# Fitting a helical minibinder to a GYD domain

The starting design is a 66-residue helical minibinder that meets its target, a GYD domain-containing protein from a Chloroflexota bacterium, with its second and third helices. Effects on binding are judged from predicted structures of the complex, so every structure and outcome here is computed rather than measured.

Target sequence: MSTRVALIVIGTFKQDWFGLAPVAQSDFVARVGKIADAAGLEPQTGYRLTATPGAFLEVWEGADRTAVDQAVRELQAMGYTRYIDARWLIGEREVGEPKVRASRSTNGPKVRRR

Starting binder: MKFEEIFEALLEKNPDLPFWPRMALYAYQAGYLMDKEEHGISKEEEEEYEKNLIEMIEEFKKEEKQ

This is the structural model for those sequences.
């Protein structure tokens, strides 16, 4: 079955970002957000990385690998890496089946819900 | 009022901005700080940075609500 997939971006804003006029900076930010949204990626968390100004780590989650691959492809096509020095990491969500405490019997004889 | 104080106040007033726009605002602040250290910032330039910051936040908020 389809497992949710994370896109982790470890990035730093590059010199070309600082050379953009503010309206162009806003446009770039909006275009990135629209691409992520169109791919169905949901923001999960983000951190400013404090050793370097403009450095960050962000986690997005999509329904599957196809959604993440689409977003990365579109970000690269629009010029994301001209402004962000990015390291892309892709991972499948790791979840165990919940322990059964009650009336759940779909996963085998040792399921406990109570 | 100093840009750095206005910046922090505006971010605190807008806690619902997604992480990506917030990261970009901190990068904008980094640009301000680099200019200030490198050659200083005139009063007119301070006001321009403040105006642009407010406009950027307003744009990001409009996109969030639509």
């Amino acid at each position: 079955m389809s497992t949710r997939v994370a896109l982790i971006v470890i990035g730093t804003f590059k010199q070309d970002w600082f050379g953009l006029a503010p309206v162009a900076q806003s446009d770039f930010v909006a275009r990135v957000g629209k691409i992520a949204d169109a791919a169905g990626l949901e923001p999960q968390t983000g951190y400013r990385l404090t050793a370097t100004p403009g450095a960050f780590l962000e986690v997005w989650e999509g329904a599957d690998r196809t959604a993440v691959d689409q977003a990365v492809r579109e970000l690269q096509a629009m010029g994301y890496t001209r402004y962000i020095d990015a390291r892309w990491l892709i991972g499948e969500r790791e979840v165990g089946e919940p322990k059964v405490r009650a009336s759940r019997s779909t996963n085998g004889p040792k399921v406990r819900r109570r | 009022m100093k840009f750095e104080e206005i910046f922090e106040a505006l971010l605190e007033k807008n806690p619902d901005l997604p992480f990506w726009p917030r990261m970009a605002l901190y990068a904008y602040q980094a640009g301000y700080l680099m200019d200030k250290e490198e050659h200083g910032i005139s009063k007119e330039e301070e006001e321009e940075y403040e105006k642009n910051l407010i406009e950027m936040i307003e744009e990001f908020k409009k996109e969030e609500k639509q």

The binder's second helix lies where the target's helices meet its strands. It puts Trp20 into a mostly hydrophobic pocket, with Phe19 and Met23 against the strands nearby. The third helix rests along a target helix, from Pro22 to Ala30. Each trial alters the parent sequence, meaning the best design up to that point.

## The face of the second helix

Trial 1 is p.Phe19Asn/p.Ala27Phe. The binder's Phe19 lies on target Gln44, Thr45 and Gly46, and its Ala27 sits against target Phe13 and Trp17. The pair is predicted to destabilize the complex greatly. Asn19 only grazes the strands, Phe27 spreads from target Phe13 onto Gly54, Ala55 and Phe56, and the binder shifts. Lost aromatic packing at one site or added bulk at the other could be responsible.

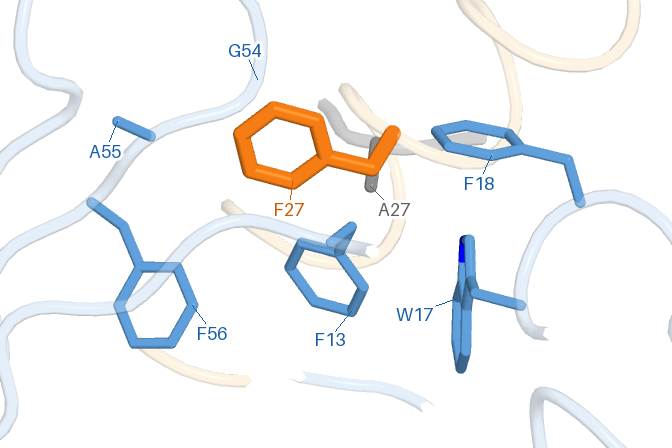
The p.Ala27Phe substitution near target Phe13, Trp17 and Phe56, with the old side chain gray, the new one orange and target residues blue. Only one of the repeated predictions is pictured each time, with dashes for its possible hydrogen bonds; a bond that most other predictions lack is treated as absent in the text.

In trial 2, p.Tyr28Gln replaces a binder ring that brushes target Trp17, Pro22 and Gln25. The predicted result is a much less stable complex. Gln28 hydrogen-bonds to Trp17 and Gln25 and touches Phe18, but binder residues 20 and 24 lose interactions with target Val29. The new bonds may come at the expense of how the helix sits.

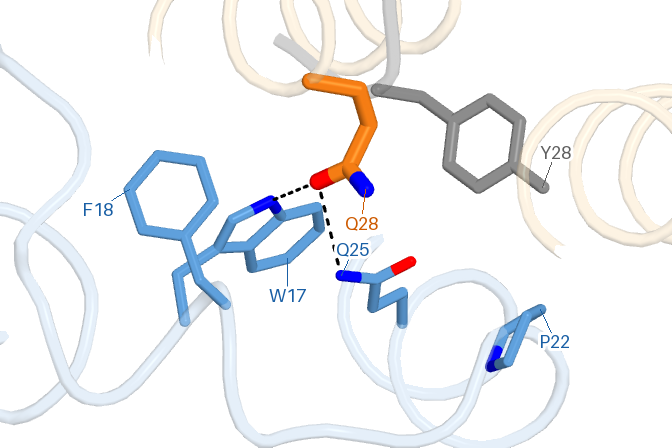
The p.Tyr28Gln substitution among target Trp17, Phe18, Pro22 and Gln25.

Trial 3, p.Ala27Glu/p.Asn52Gly, changes the binder alanine beside target Phe13 and Trp17 and the asparagine resting on target Pro22. Together they are predicted to destabilize the complex severely, and no reliable binding arrangement emerges. A charge against aromatic rings could be costly, as could a flexible glycine within a helix.

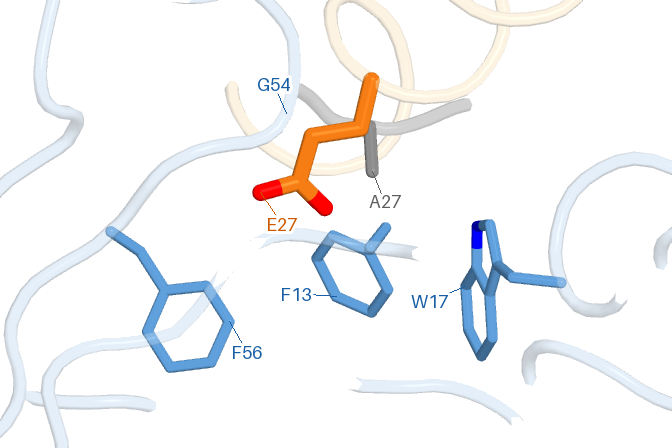
The p.Ala27Glu substitution with target Phe13, Trp17, Gly54 and Phe56.

## The pocket and the Trp17 rim

Trial 4 combines p.Trp20Phe/p.Tyr28Asn. The binder's Trp20 contacts target Phe13, Phe28, Val29, Val32, Phe56, Glu58, Trp60 and Ile84 and makes hydrogen bonds involving Val29 and Glu58, while Tyr28 skims the rim near target Trp17. This pair is predicted to stabilize the complex, and both substitutions enter the parent sequence.

Phe20 gives up the hydrogen bonds and the contacts with Glu58 and Trp60 but keeps the rest of the pocket. Asn28 hydrogen-bonds to target Trp17 and Gln25, and binder Met56 now packs against target Pro22 and Gln25. A nonpolar ring in the pocket and a short amide at the rim plausibly suit their surroundings, though neither can take sole credit.

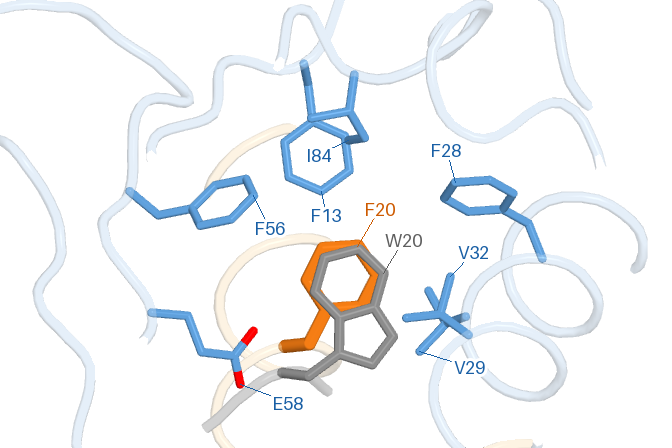
The p.Trp20Phe substitution amid target Phe13, Phe28, Val29, Val32, Phe56 and Ile84.

With p.Asn28Gln, trial 5 lengthens the binder amide that bonds to target Trp17 and Gln25. Predicted stability falls sharply. Gln28 has the same hydrogen-bond partners, so the contacts do not explain the loss. The extra methylene may make those bonds harder to form without strain.

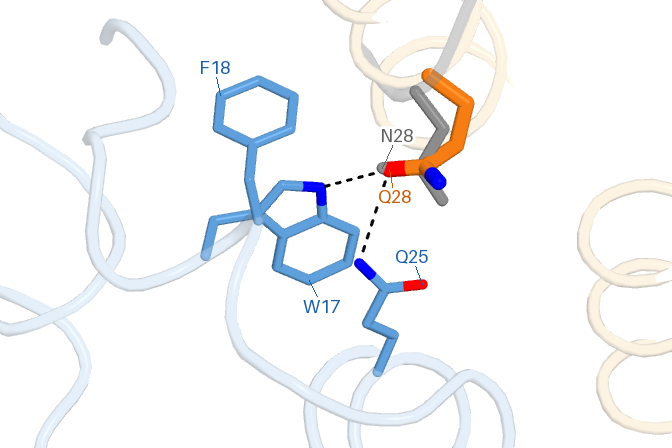
The p.Asn28Gln substitution beside target Trp17, Phe18 and Gln25.

Trial 6 is p.Ala27Tyr/p.Asn28Asp, at binder neighbors that touch target Phe13 and bond to target Trp17 and Gln25, respectively. The combination is predicted to be strongly destabilizing. Tyr27 reaches across target Phe13, Lys14, Trp17, Phe18, Pro53 and Gly54, while Asp28 keeps only the Trp17 bond. The ring may crowd the site, and aspartate lacks the amide's ability to donate a hydrogen bond.

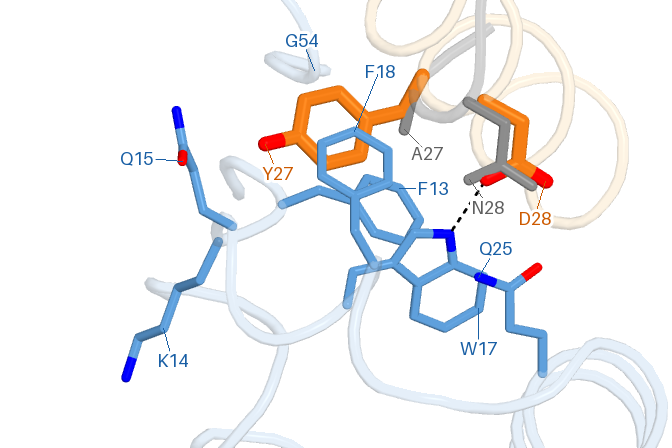
The p.Ala27Tyr/p.Asn28Asp substitutions near target Phe13, Trp17, Phe18 and Gln25.

In trial 7, p.Asn28Ser/p.Met56Leu alters the same rim asparagine and the binder methionine lying on target Pro22 and Gln25. The modelled complex is less stable. Leu56 keeps those partners and adds Ser26, but Ser28 merely brushes target Phe18. Serine is probably too short to bond to Trp17 and Gln25, although leucine may share the blame.

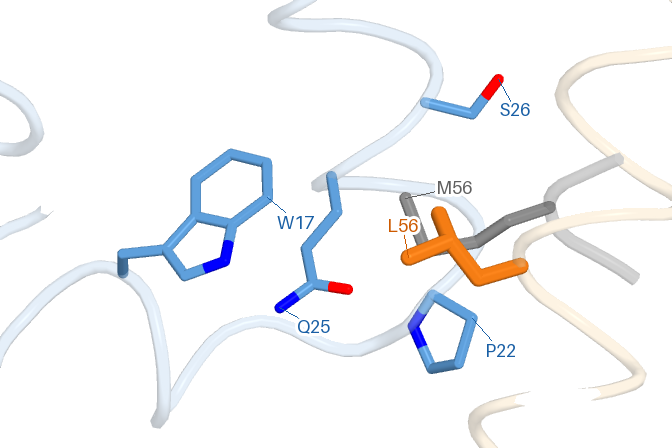
The p.Met56Leu substitution by target Trp17, Pro22, Gln25 and Ser26.

Trial 8, p.Phe20Tyr, adds a hydroxyl to the binder ring in the hydrophobic pocket. It is predicted to destabilize the complex by a wide margin. Tyr20 hydrogen-bonds to target Glu58 and Tyr80 but loses Phe13, Phe28, Val29 and Ile84. Accommodating the polar tip seems to draw the ring away from its nonpolar partners.

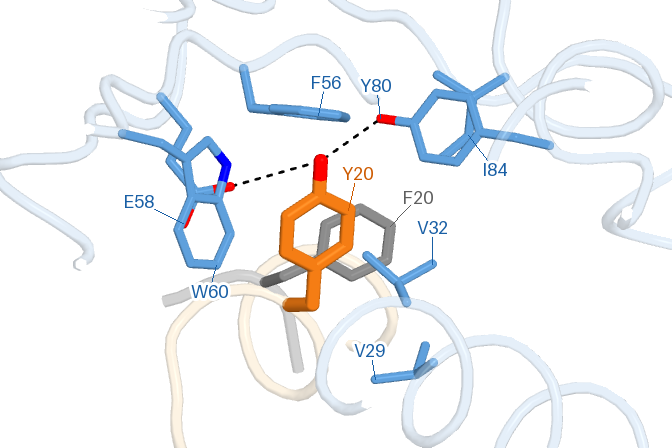
The p.Phe20Tyr substitution with target Val32, Phe56, Glu58 and Tyr80.

Trial 9 uses p.Asn28Gly to remove the binder side chain that bonds to target Trp17 and Gln25. A large predicted destabilization follows. Gly28 makes no lasting contact with the target, which suggests that the amide's bonds matter, and glycine may also loosen the helix.

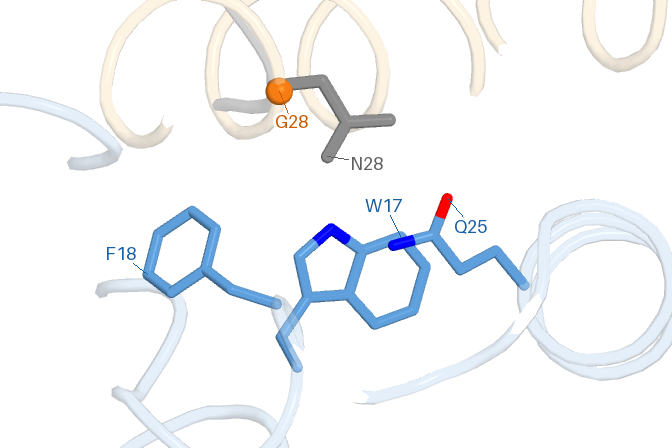
The p.Asn28Gly substitution opposite target Trp17, Phe18 and Gln25.

Trial 10, p.Phe20Trp/p.Glu55Ser, changes the binder's pocket ring and a glutamate that leans on target Pro22. Predicted stability is essentially unchanged, and the parent sequence stays. Trp20 keeps the phenylalanine's partners, adds target Tyr80 and bonds to the Val29 backbone, while Ser55 has no steady contact. The pocket appears to accept either ring, hinting that Asn28 drove the gain in trial 4, though opposing effects could cancel here.

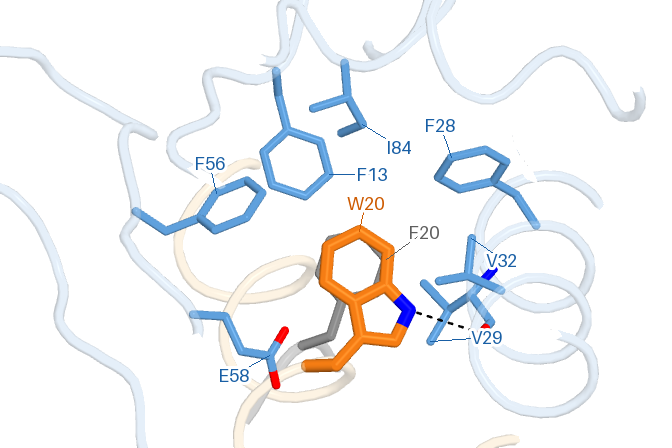
The p.Phe20Trp substitution among target Phe13, Phe28, Val29, Val32, Phe56 and Ile84.

In trial 11, p.Phe20Glu/p.Tyr26Gln replaces both the pocket ring and the binder tyrosine that lies against target Arg48. The pair is predicted to destabilize the complex heavily, and the binder cannot be placed with any certainty. Burying a carboxylate among nonpolar residues is a likely cost, and losing the ring on Arg48 may add to it.

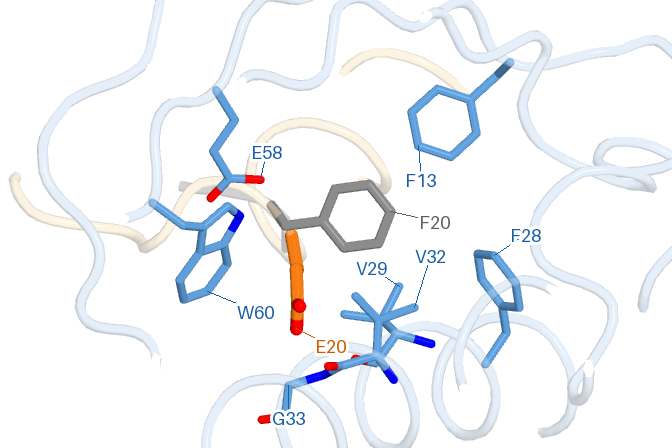
The p.Phe20Glu substitution, laid onto the parent's pose, near target Phe13, Phe28, Val29 and Val32.

## The third helix and the edges of the interface

Trial 12 is p.Met56Phe, where the binder's methionine covers target Pro22 and Gln25. This substitution is predicted to stabilize the complex and joins the parent sequence. The binder's Phe56 lies along target Gln25, Ser26 and Val29, with a backbone hydrogen bond to Ser26. Binder Phe60 also gains a backbone bond to Ser26, and Phe20 now reaches target Tyr80. A broad, rigid ring probably seats the third helix better than flexible methionine does.

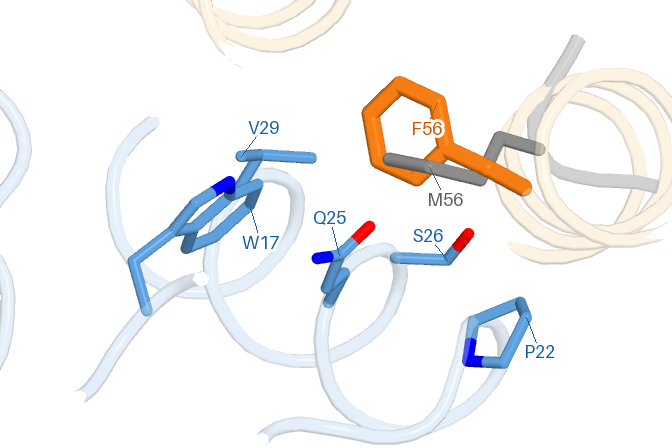
The p.Met56Phe substitution alongside target Pro22, Gln25, Ser26 and Val29.

Trial 13, p.Gly31His, adds a side chain where the binder scarcely reaches target Phe18. The prediction shows no appreciable change in stability, so Gly31 remains. His31 packs against Phe18, as does binder Ala27, but contact at this edge apparently adds little.

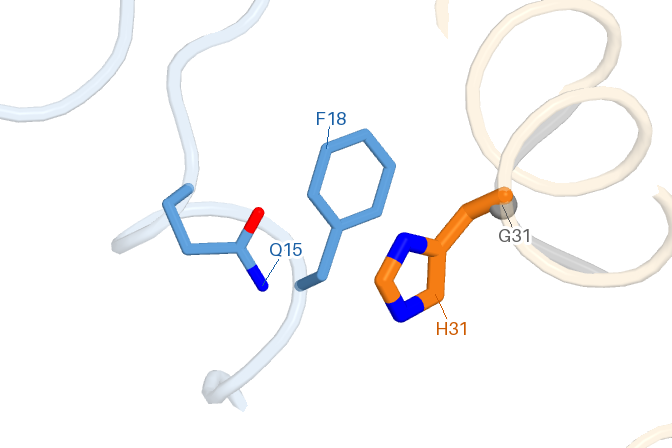
The p.Gly31His substitution near target Gln15 and Phe18.

Trial 14 tests p.Pro21His/p.Gly31His, pairing that edge substitution with a change to the binder proline on target Val29. This time the complex is predicted to be destabilized. His21 still touches Val29 and His31 touches Phe18, but binder Phe60 loses Val29, Phe56 loses its bond to target Ser26, and Phe20 loses target Tyr80. Since His31 alone is neutral, His21 is the likely cause, perhaps by crowding the neighboring helix.

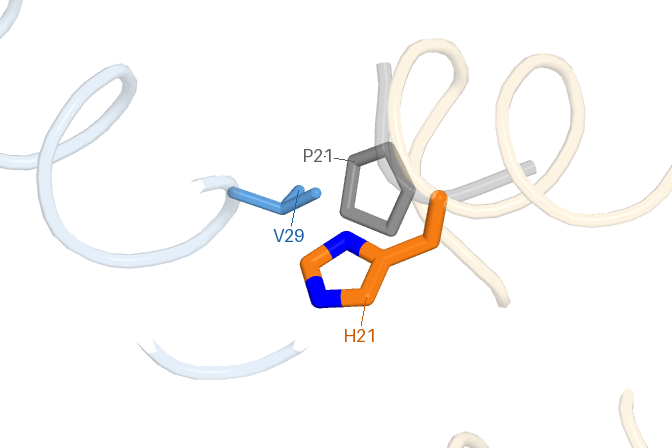
The p.Pro21His substitution next to target Val29.

## Around the pocket and along the strands

In trial 15, p.Ala24Met enlarges a binder residue tucked against target Phe13 and Trp17. The modelled complex loses a great deal of stability. Met24 keeps Trp17 and trades Phe13 for Val29, while binder Phe20 loses target Tyr80 and the third helix loses its Ala30 contact and one bond to Ser26. The longer side chain may act as a wedge.

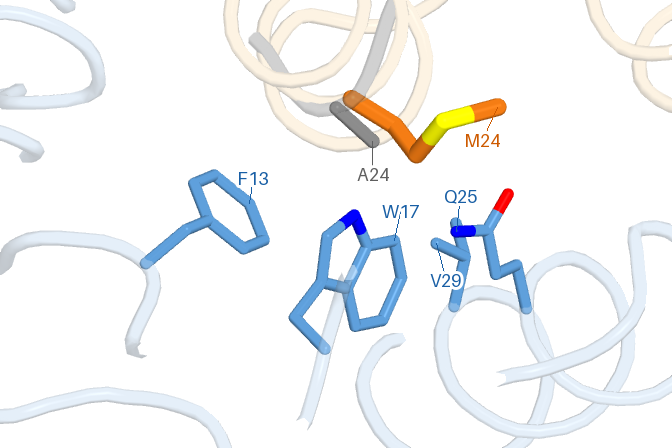
The p.Ala24Met substitution among target Phe13, Trp17, Gln25 and Val29.

Trial 16, p.Phe20Trp/p.Ala27Tyr, enlarges the binder's pocket ring and its nearby alanine, both of which touch target Phe13. The predicted destabilization is large. Tyr27 spreads over the same target patch as in trial 6, and Trp20 lacks contact with Phe13 and Phe28. Tryptophan is tolerated in trial 10, so bulk at position 27 is the stronger suspect, though it is never tested alone.

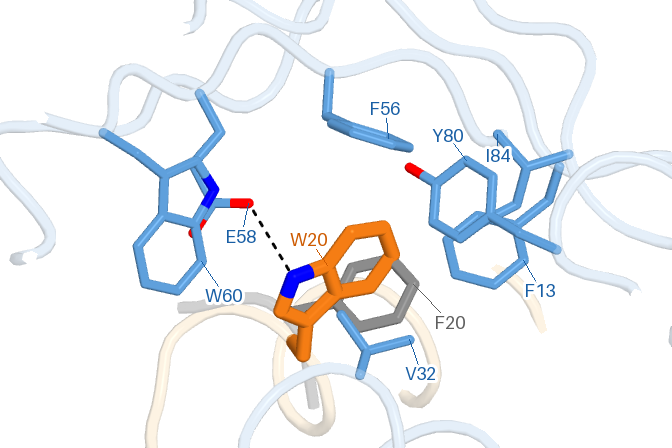
The p.Phe20Trp substitution with target Phe13, Val32, Phe56, Glu58, Tyr80 and Ile84.

With p.Phe56Ser, trial 17 removes the binder ring lying along target Gln25, Ser26 and Val29. This is predicted to destabilize the complex markedly. Ser56 only skims target Pro22 and Gln25, and binder Phe60 trades Ala30 for Gln25 and Ser26. Serine seems too small to cover this surface and hold the third helix in place.

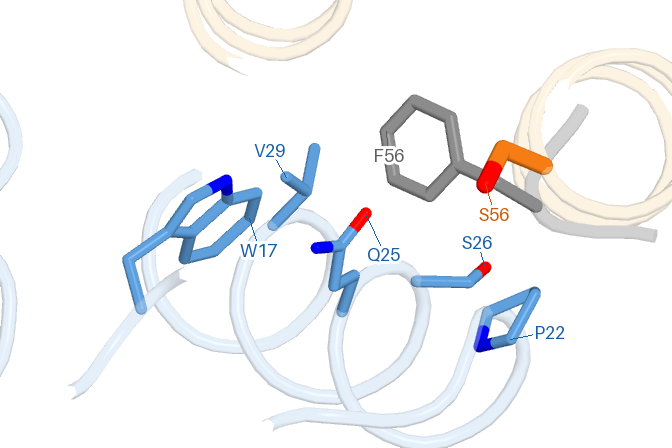
The p.Phe56Ser substitution facing target Pro22, Gln25, Ser26 and Val29.

Trial 18 is p.Phe20Tyr/p.Glu55Phe, at the binder's pocket ring and its glutamate on target Pro22. Computed stability drops steeply. Phe55 covers target Pro22 and Val23, but Tyr20 leaves most of the pocket to lie against Val29, Gly33 and Trp60, and binder Phe19 slides along the strands. This echoes trial 8 and suggests the hydroxyl is again at fault, leaving the effect of Phe55 unclear.

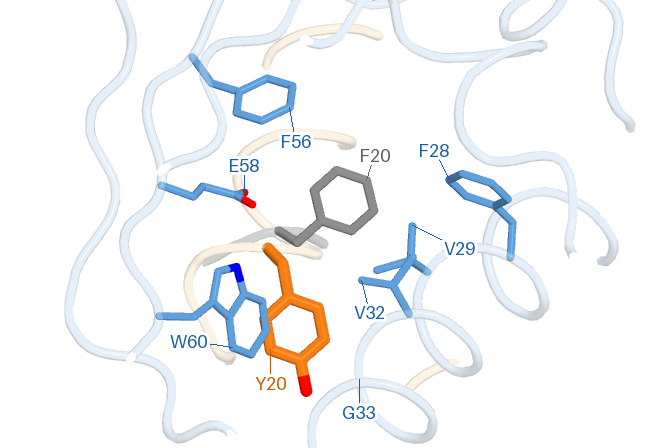
The p.Phe20Tyr substitution near target Val29, Val32, Gly33, Phe56 and Trp60.

In trial 19, p.Phe19Leu/p.Glu59Arg changes the binder ring that spans target Gly46, Tyr47, Phe56, Leu57 and Glu58, plus the glutamate on target Val23. The pair is predicted to destabilize the complex. Arg59 keeps Val23, but Leu19 touches only target Thr45, and binder Met23 loses target Arg48. Leucine probably covers the strands less well than a flat ring, though the charge reversal may contribute.

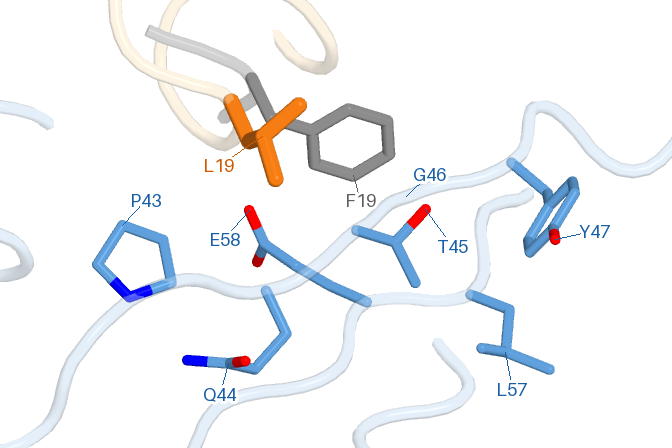
The p.Phe19Leu substitution by target Thr45, Gly46, Tyr47, Leu57 and Glu58.

## What this target wants from a binder

The best design is p.Trp20Phe/p.Tyr28Asn/p.Met56Phe, from trials 4 and 12. Its interface is modelled with confidence, and its complex is predicted to be far more stable than the starting one.

Final binder: MKFEEIFEALLEKNPDLPFFPRMALYANQAGYLMDKEEHGISKEEEEEYEKNLIEFIEEFKKEEKQ

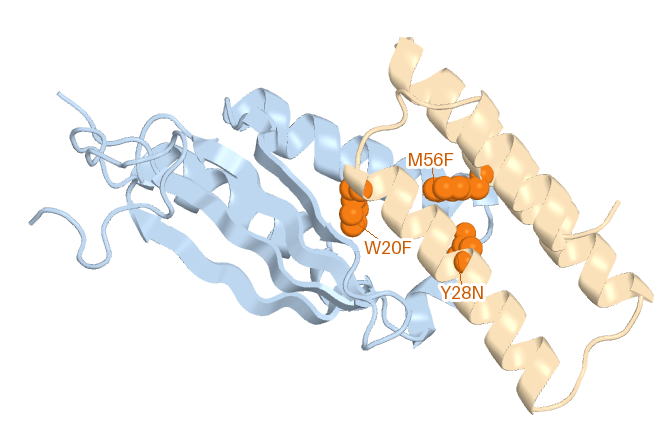
The whole final complex, with the target pale blue, the binder pale orange and the side chains that differ from the start as orange spheres.

The predictions favor a binder built on aromatic packing and one closely fitted amide. Position 20 needs a hydrophobic ring in the pocket formed by target Phe13, Phe28, Val29, Val32, Phe56 and Ile84, with phenylalanine serving well and tryptophan apparently tolerated. Phenylalanine is also favored at binder position 56, along target Gln25, Ser26 and Val29, and probably at 19, across the strands. At position 28, asparagine is the best residue tried, bonding to target Trp17 and Gln25.

Between these anchors, the models favor keeping the binder's compact Pro21, Ala24 and Ala27, while position 31 has some freedom. Binder Met23 and Tyr26 on target Arg48, Phe60 on Val29 and Ala30, and a salt bridge from Glu63 to target Lys34 complete the modelled interface, although none is tested alone.

The predictions argue against a hydroxyl or charge in the pocket, bulk at positions 24 and 27, a small residue at 56, and a longer or shorter substitute for Asn28. Extra contacts and hydrogen bonds appear to offer little when they displace the rings that seat the binder.